The target is the archaeal ribosome assembly factor SBDS.

Target sequence: MSQRYTVARMTHEGEHFEILVKPEPALSYRLGKVASISEVLVTDTVFTDASKGTKPSEDKLRKAFGTTDSLKIASTILKRGVLQLTTEQRRQLIEDKRKQIISFVSRHCIDPKTSLPHPPLRIEQAMEQIRYSIDPFKGVEEQAREVIKLLRPILPVKMEQVSVAVRIPPEYAGKVYGTVKGFGAIKREEWRTDGSWFAVVEMPAGLYGPFLEKLGEMTRGNLESKLV

Starting binder: MSEEERERLERERLYREFRRYIRYFRRRIERLPDTEQSRELFEIYETFEKLGEEYLADDDVDNEFLKRRIKAMYRDLKELLEEVEESLDLD

Computed backbone of the complex, before any changes:
Amino acid sequence: MSQRYTVARMTHEGEHFEILVKPEPALSYRLGKVASISEVLVTDTVFTDASKGTKPSEDKLRKAFGTTDSLKIASTILKRGVLQLTTEQRRQLIEDKRKQIISFVSRHCIDPKTSLPHPPLRIEQAMEQIRYSIDPFKGVEEQAREVIKLLRPILPVKMEQVSVAVRIPPEYAGKVYGTVKGFGAIKREEWRTDGSWFAVVEMPAGLYGPFLEKLGEMTRGNLESKLV
Amino acid sequence: MSEEERERLERERLYREFRRYIRYFRRRIERLPDTEQSRELFEIYETFEKLGEEYLADDDVDNEFLKRRIKAMYRDLKELLEEVEESLDLD
Repeated sequence: MSQRYTVARMTHEGEHFEILVKPEPALSYRLGKVASISEVLVTDTVFTDASKGTKPSEDKLRKAFGTTDSLKIASTILKRGVLQLTTEQRRQLIEDKRKQIISFVSRHCIDPKTSLPHPPLRIEQAMEQIRYSIDPFKGVEEQAREVIKLLRPILPVKMEQVSVAVRIPPEYAGKVYGTVKGFGAIKREEWRTDGSWFAVVEMPAGLYGPFLEKLGEMTRGNLESKLV
Repeated sequence: MSEEERERLERERLYREFRRYIRYFRRRIERLPDTEQSRELFEIYETFEKLGEEYLADDDVDNEFLKRRIKAMYRDLKELLEEVEESLDLD
């Protein structure tokens, strides 16, 4: 099994500064999903040439970064430098991000004509037409919003919030609460004297169908619902 | 302190708050004259007591749900009790 590491590189006034990192954790750190840089680094050493093991002087580190603290320097290189991904690593990261963007559009957008989400395959095909260049280092929501703008001429999409009123029998209310909070924000609630729970939940329009389906499963169909 | 320990301590606090409210309302309602209005109030009280006990005993019930339910129960029972008491004072 080949070693799973790569180089992150930054250049300052013609001088190269490199660190050895684990590719997947390095991307996660750059996206803010991993707080500990120690889980990203193969070693805490900063190199001028990692393949040869050549190290910069403390003077060069201070000139380029304002510090000689290797962990602070590594964080800077990870966040602002170039991550030397293999062709396969880059391809896989882009494909994973692409799937996440398609999922976001599917969950948060509807076809204005049907009020239903477009199938993921339809979104995928439309994305190929707009030729959007996926950046594996940018967030899913940020890129998905850009994609939605570019999709509109080819695939009618609408990002919209809806408010859904539900009434849940008392025996299910405690069980469904977490699920309801996961789909949207509870804007209003009350309990009837029989203990049934009434809630008005605001959510992305594309989640309305999945919301009702999930609650129907959890309550064995014993719920009432209405679009507000 | 772990998140699980924090959740368990919160559940214990909620249970004590619930029991305190239930005892308070039971004493007030039991002293009411036997009327249709007081019997209806007692039935609502018993429903809320039973459900509260069931929710608090169920580890799958979210503490945030319990907190909201107990607060609403207190408010609703207080309002209903006051309405019954006012109707009796008008006699």

Every structure and binding outcome here comes from prediction, and none has been measured.

What happens when the binder's second helix takes two mutations, isoleucine 44 to methionine and leucine 51 to isoleucine?

Prediction: The mutant ranks far lower than the starting design, which remains the reference. Ile44 originally rests on the target's Thr193, and Leu51 on its Pro170 and Gly195. The mutant cannot be placed reliably, so the contacts do not show which mutation is responsible.

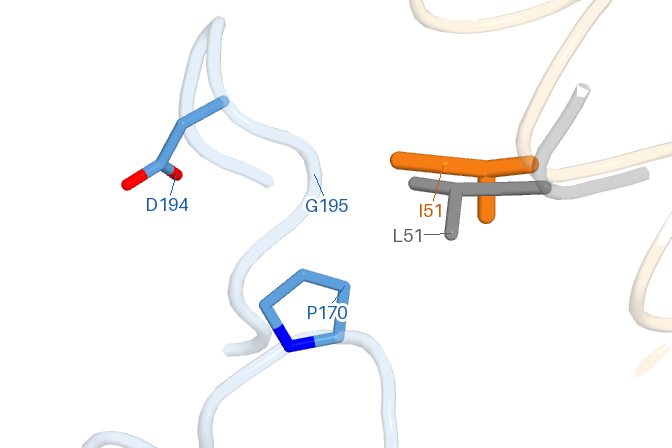
Leucine 51 to isoleucine near Pro170 and Gly195, with the old side chain gray, the new one orange and target residues blue. Only one of the repeated predictions is pictured each time, with dashes for its possible hydrogen bonds; some don't hold up in repeat predictions, and the text doesn't count them.

How does leucine 51 to tryptophan fare with arginine 68 to lysine, in the third helix?

Prediction: The pair is predicted to be neutral, and the reference stays. Trp51 keeps the target's Pro170 but trades Gly195 for Glu171. Lys68 preserves the salt bridge to the target's Glu189, hydrogen-bonds to Tyr177 and touches Trp191. The binder's Phe48 leaves Thr193, so gains and losses may cancel.

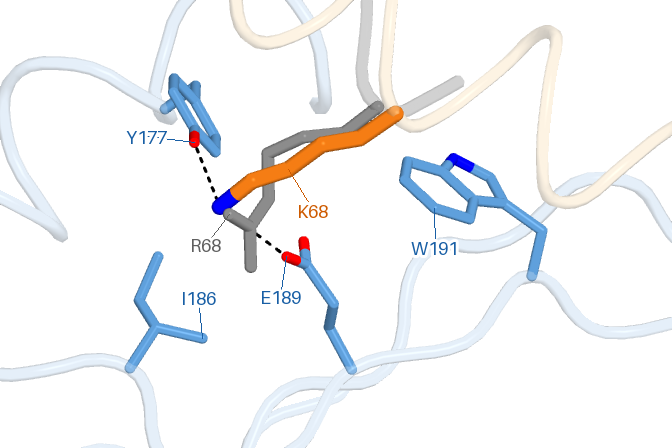
Arginine 68 to lysine beside the target's Tyr177, Glu189 and Trp191.

What about leucine 51 to arginine with glutamate 64 to glutamine, in the third helix?

Prediction: Predicted affinity falls sharply, and both are discarded. No dependable complex emerges. Arginine brings charge to the nonpolar contact with the target's Pro170, while glutamine removes charge beside its Tyr177. Either could be costly.

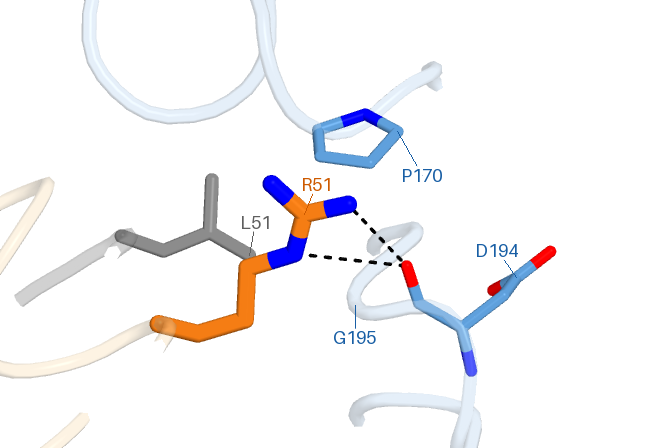
Leucine 51 to arginine near the target's Pro170, Asp194 and Gly195.

What does arginine 69 to glutamate, in the third helix, do alone?

Prediction: It is predicted to be very harmful and is dropped. Arg69 lies against the target's Trp191, whereas the mutant finds no convincing position. A short, negative side chain is probably a poor partner for the electron-rich indole ring.

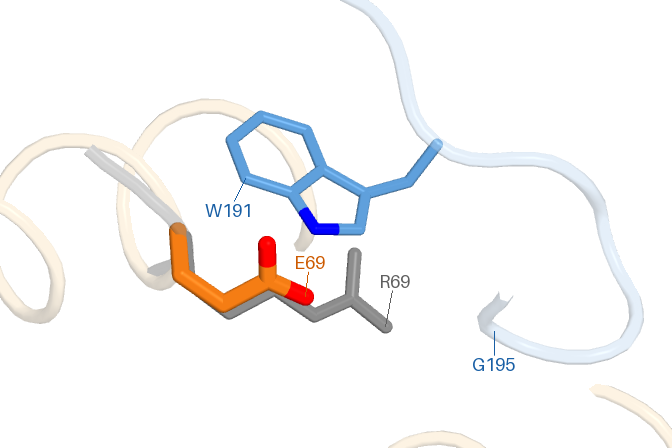
Arginine 69 to glutamate near the target's Trp191, with the mutant laid onto the earlier pose.

How does phenylalanine 48 to histidine, in the second helix, combine with arginine 69 to phenylalanine?

Prediction: This mutant ranks lower and is set aside. Phe69 maintains contact with the target's Trp191, and the binder's Phe65 gains Trp197. However, His48 has no stable partner where Phe48 met the target's Thr193, and the binder's Thr47 loses Asp194. The smaller, more polar ring is a plausible but unproven cause.

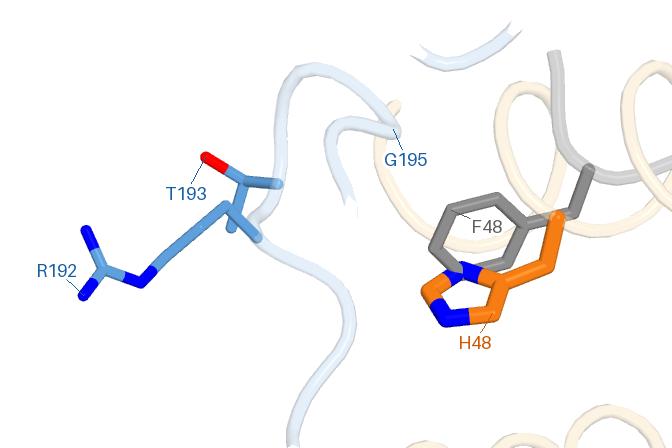
Phenylalanine 48 to histidine near the target's Arg192, Thr193 and Gly195.

What follows from leucine 51 to asparagine, phenylalanine 65 to glutamate and arginine 69 to methionine?

Prediction: The mutant is expected to be a much weaker binder, so the reference stands. Its placement is uncertain. Phe65, in the third helix, normally nestles among the target's Ala173, Gly174, Tyr177 and Trp191. Burying a charge there is probably expensive, though the other mutations may contribute.

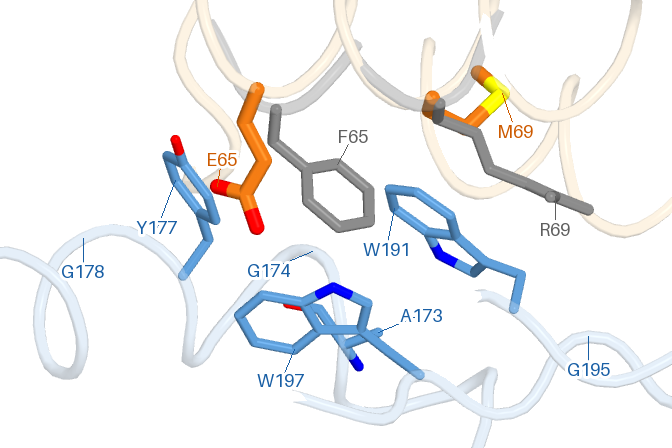
Phenylalanine 65 to glutamate and arginine 69 to methionine near the target's Tyr177 and Trp191, laid onto the earlier pose.

What is the effect of glutamate 64 to aspartate?

Prediction: Predicted affinity rises, and this mutant becomes the reference. Glu64 simply leans on the target's Tyr177. Asp64 keeps that contact, hydrogen-bonds to the tyrosine and forms a salt bridge with the target's Lys181. The charge is unchanged, so the shorter side chain apparently positions it better.

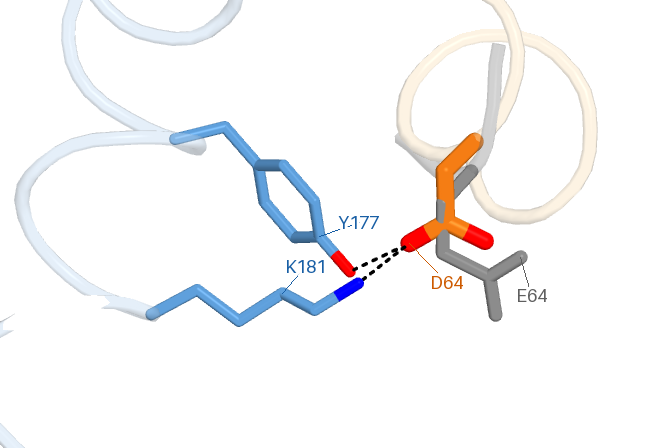
Glutamate 64 to aspartate beside the target's Tyr177 and Lys181.

With Asp64 in place, what comes of leucine 51 to isoleucine, arginine 69 to phenylalanine and, in the loop between their helices, aspartate 62 to methionine?

Prediction: The combination is predicted to be beneficial, and all three enter the reference. Ile51 retains the target's Pro170 and Gly195, Met62 settles against Tyr177, which Asp62 only grazed, and Phe69 takes over at Trp191. Elsewhere on the binder, Phe48 shifts from Thr193 to Trp191, Phe65 reaches Trp197, and Tyr55 moves its hydrogen bond from the Pro170 backbone to Trp191.

Better nonpolar cover of the target's aromatic rings may explain the gain, but no single mutation can be credited. Tolerance of Ile51 here casts suspicion on Met44 in the first mutant, although the backgrounds differ.

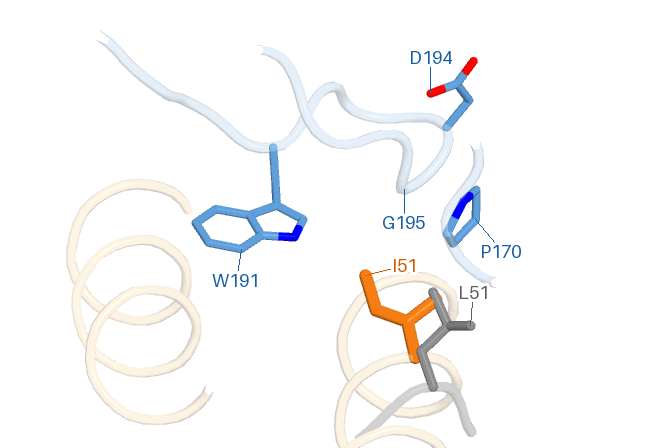
Leucine 51 to isoleucine near the target's Pro170, Trp191 and Gly195.

How does threonine 47 to arginine, in the second helix, compare?

Prediction: It is predicted to be harmless but no improvement, and Thr47 stays. Threonine touches the target's Asp194. Arginine also reaches Gly195 and hydrogen-bonds to the Thr193 backbone, while the binder's Tyr55 switches back to Pro170. The new bond may do little more than replace one to water.

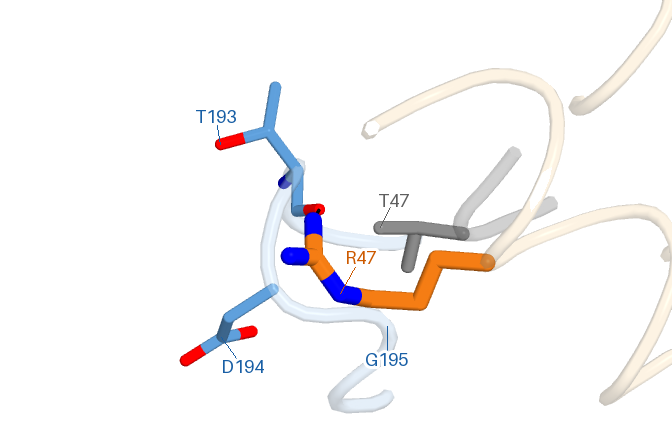
Threonine 47 to arginine beside the target's Thr193, Asp194 and Gly195.

What results from isoleucine 51 to valine with tyrosine 55 to phenylalanine, both in the second helix?

Prediction: The mutant ranks far below the reference and is dropped. Val51 keeps the target's Pro170 but loses Gly195. Phe55 lacks the hydroxyl that bonded to Trp191 and only brushes the nearby surface. Each side chain loses just one heavy atom, which suggests that reach or hydrogen bonding matters greatly here.

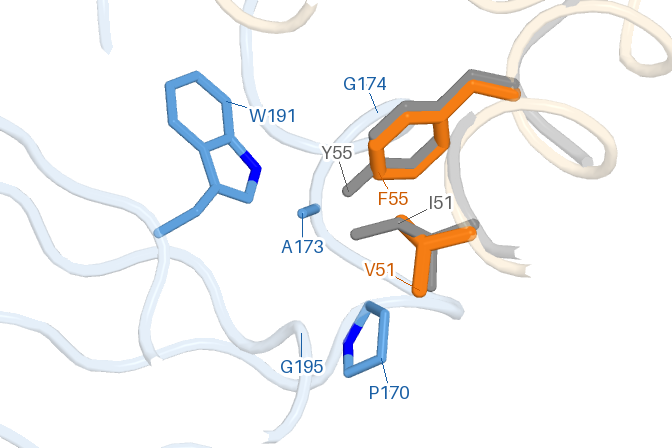
Tyrosine 55 to phenylalanine and isoleucine 51 to valine near the target's Pro170, Trp191 and Gly195.

What about tyrosine 55 to glycine, aspartate 60 to histidine in the loop, and phenylalanine 69 to leucine?

Prediction: Together they are predicted to be strongly deleterious, and none is kept. The complex cannot be modelled with confidence. Glycine removes the side chain bonded to the target's Trp191 and may loosen the helix, while leucine removes an aromatic neighbor of that tryptophan. Asp60 merely skims the target's Gly174, making its replacement a less obvious suspect.

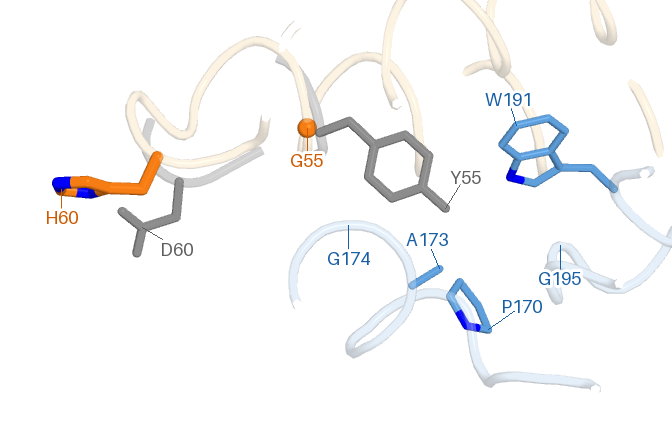
Aspartate 60 to histidine and tyrosine 55 to glycine near the target's Pro170, Gly174 and Trp191, laid onto the earlier pose.

How does aspartate 60 to asparagine fare with phenylalanine 65 to tyrosine?

Prediction: A weaker binder is expected, so the reference holds. Asn60 stays on the fringe near the target's Gly174. Tyr65 keeps the phenylalanine's partners and hydrogen-bonds to Trp191, while the binder's Tyr55 trades its own bond there for the Pro170 backbone. The contacts do not clearly explain the decline, though burying a hydroxyl may carry a cost.

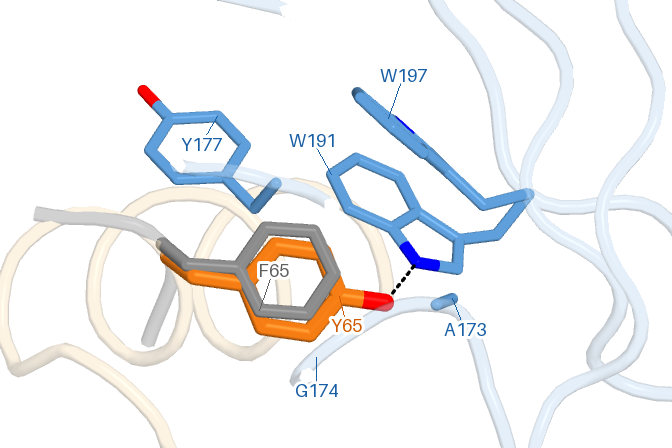
Phenylalanine 65 to tyrosine among the target's Ala173, Gly174, Tyr177, Trp191 and Trp197.

What do alanine 72 to glycine and aspartate 76 to leucine do in the third helix?

Prediction: The pair is predicted to be helpful and joins the reference. Gly72 gives up most of the alanine's contact with the target's Trp191. Leu76 rests on Thr193, whereas Asp76 only skirted Trp191. The binder's Phe48 adds Thr193 and Gly195, and its Tyr55 bonds to the Pro170 backbone instead of Trp191. Leucine may supply a nonpolar contact while glycine makes room, but neither is tested alone.

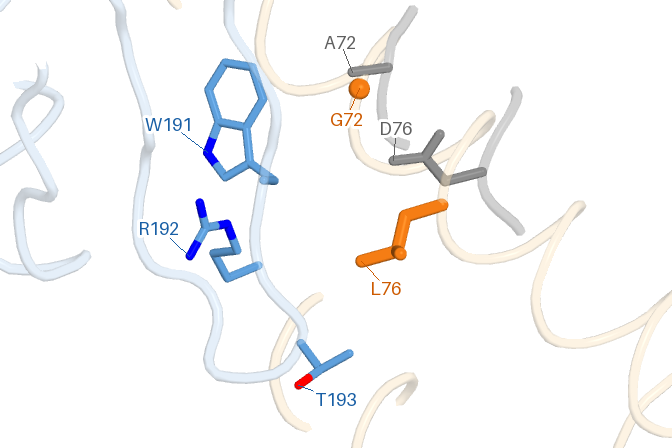
Aspartate 76 to leucine and alanine 72 to glycine near the target's Trp191, Arg192 and Thr193.

What happens with phenylalanine 65 to valine?

Prediction: Predicted affinity falls steeply, and Phe65 stays. Valine keeps the target's Gly174 and Tyr177 but loses Ala173, Trp191 and Trp197. The binder's Met62 and Asp64 no longer pack against Tyr177, and Arg68 leaves Trp191. New contacts from Tyr55 to Gly174 and Trp191 do not compensate. Valine seems too small to span the gap between the target's helix and strands.

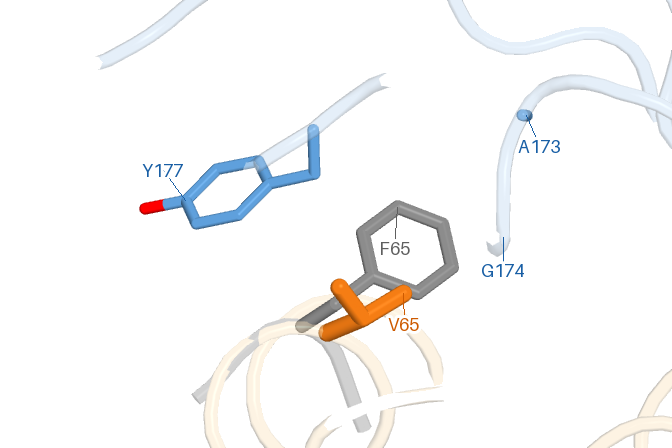
Phenylalanine 65 to valine near the target's Ala173, Gly174 and Tyr177, with the old binder laid onto the new pose.

How does phenylalanine 48 to leucine combine with arginine 68 to lysine?

Prediction: The mutant ranks lower, leaving the reference unchanged. Leu48 loses the ring's hold on the target's Trp191 and Thr193 and hardly reaches Gly195. Lys68 keeps the Glu189 salt bridge but lacks the hydrogen bond that Arg68 now makes to Tyr177. Since lysine appeared in a neutral pair earlier, leucine is the likelier cause, though it is not isolated.

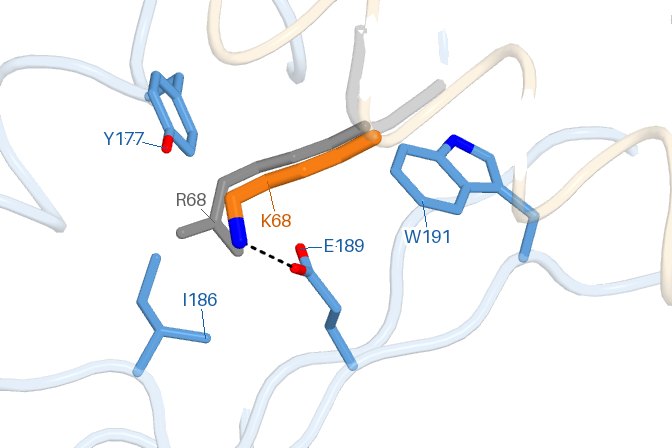
Arginine 68 to lysine beside the target's Tyr177, Glu189 and Trp191.

What comes of phenylalanine 48 to tyrosine, phenylalanine 69 to isoleucine and leucine 80 to histidine, in the third helix?

Prediction: The set is predicted to be deleterious and is not kept. Tyr48 hydrogen-bonds to the target's Arg192 backbone but loses Thr193. Ile69 still meets Trp191, and His80, like Leu80, is only marginally near Thr193. The binder's Tyr55 gains Gly174, and its Arg68 swaps packing on Trp191 for a backbone hydrogen bond. These mixed changes point to no single cause.

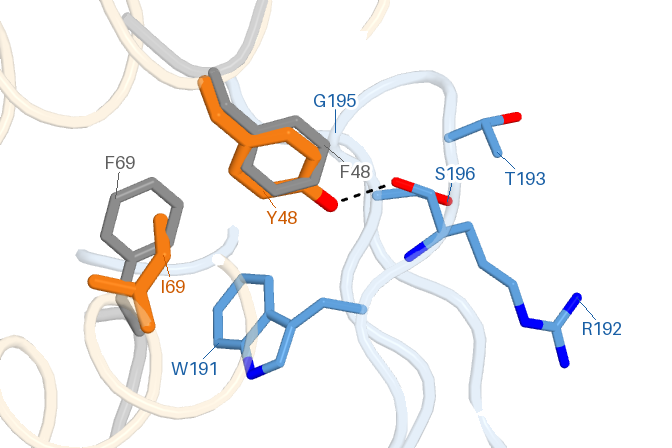
Phenylalanine 48 to tyrosine and phenylalanine 69 to isoleucine near the target's Trp191, Arg192 and Thr193.

The best design carries Ile51, Met62, Asp64, Phe69, Gly72 and Leu76. It ranks far higher than the start, and its interface is predicted with confidence.

Final binder: MSEEERERLERERLYREFRRYIRYFRRRIERLPDTEQSRELFEIYETFEKIGEEYLADDDVMNDFLKRFIKGMYRLLKELLEEVEESLDLD

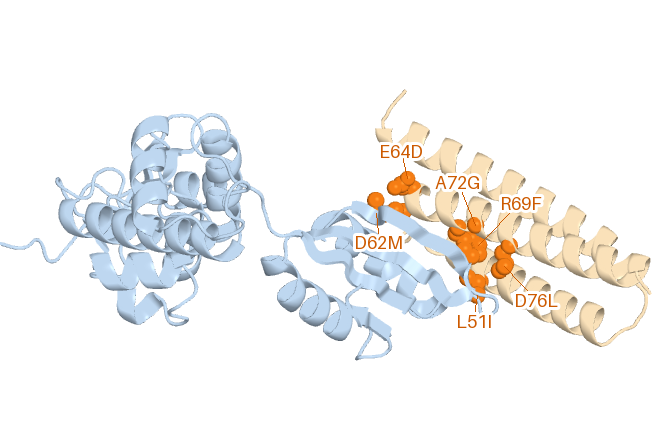
The final complex, with the target pale blue, the binder pale orange and side chains that differ from the start as orange spheres.

The predictions favor nonpolar cover of the target's helix and neighboring strands, centered on Tyr177 and Trp191. On the binder, Phe65 spans these rings, and Phe48 and Phe69 flank Trp191. Ile44 and Leu76 meet the target's Thr193, Ile51 its Pro170 and Gly195, and Val61 and Met62 its Gly174 and Tyr177. Favored polar contacts are a short acid at binder position 64 for Lys181 and Tyr177, a positive side chain at 68 for Glu189, and a tyrosine hydroxyl at 55 for the Pro170 backbone or Trp191.

The clearest things to avoid are a small side chain at 65 and a negative charge at 69. Replacing Phe48 or Tyr55, or making position 51 polar, also looks unfavorable, though that evidence comes from combined mutations. An extra hydrogen bond alone does not reliably raise predicted affinity.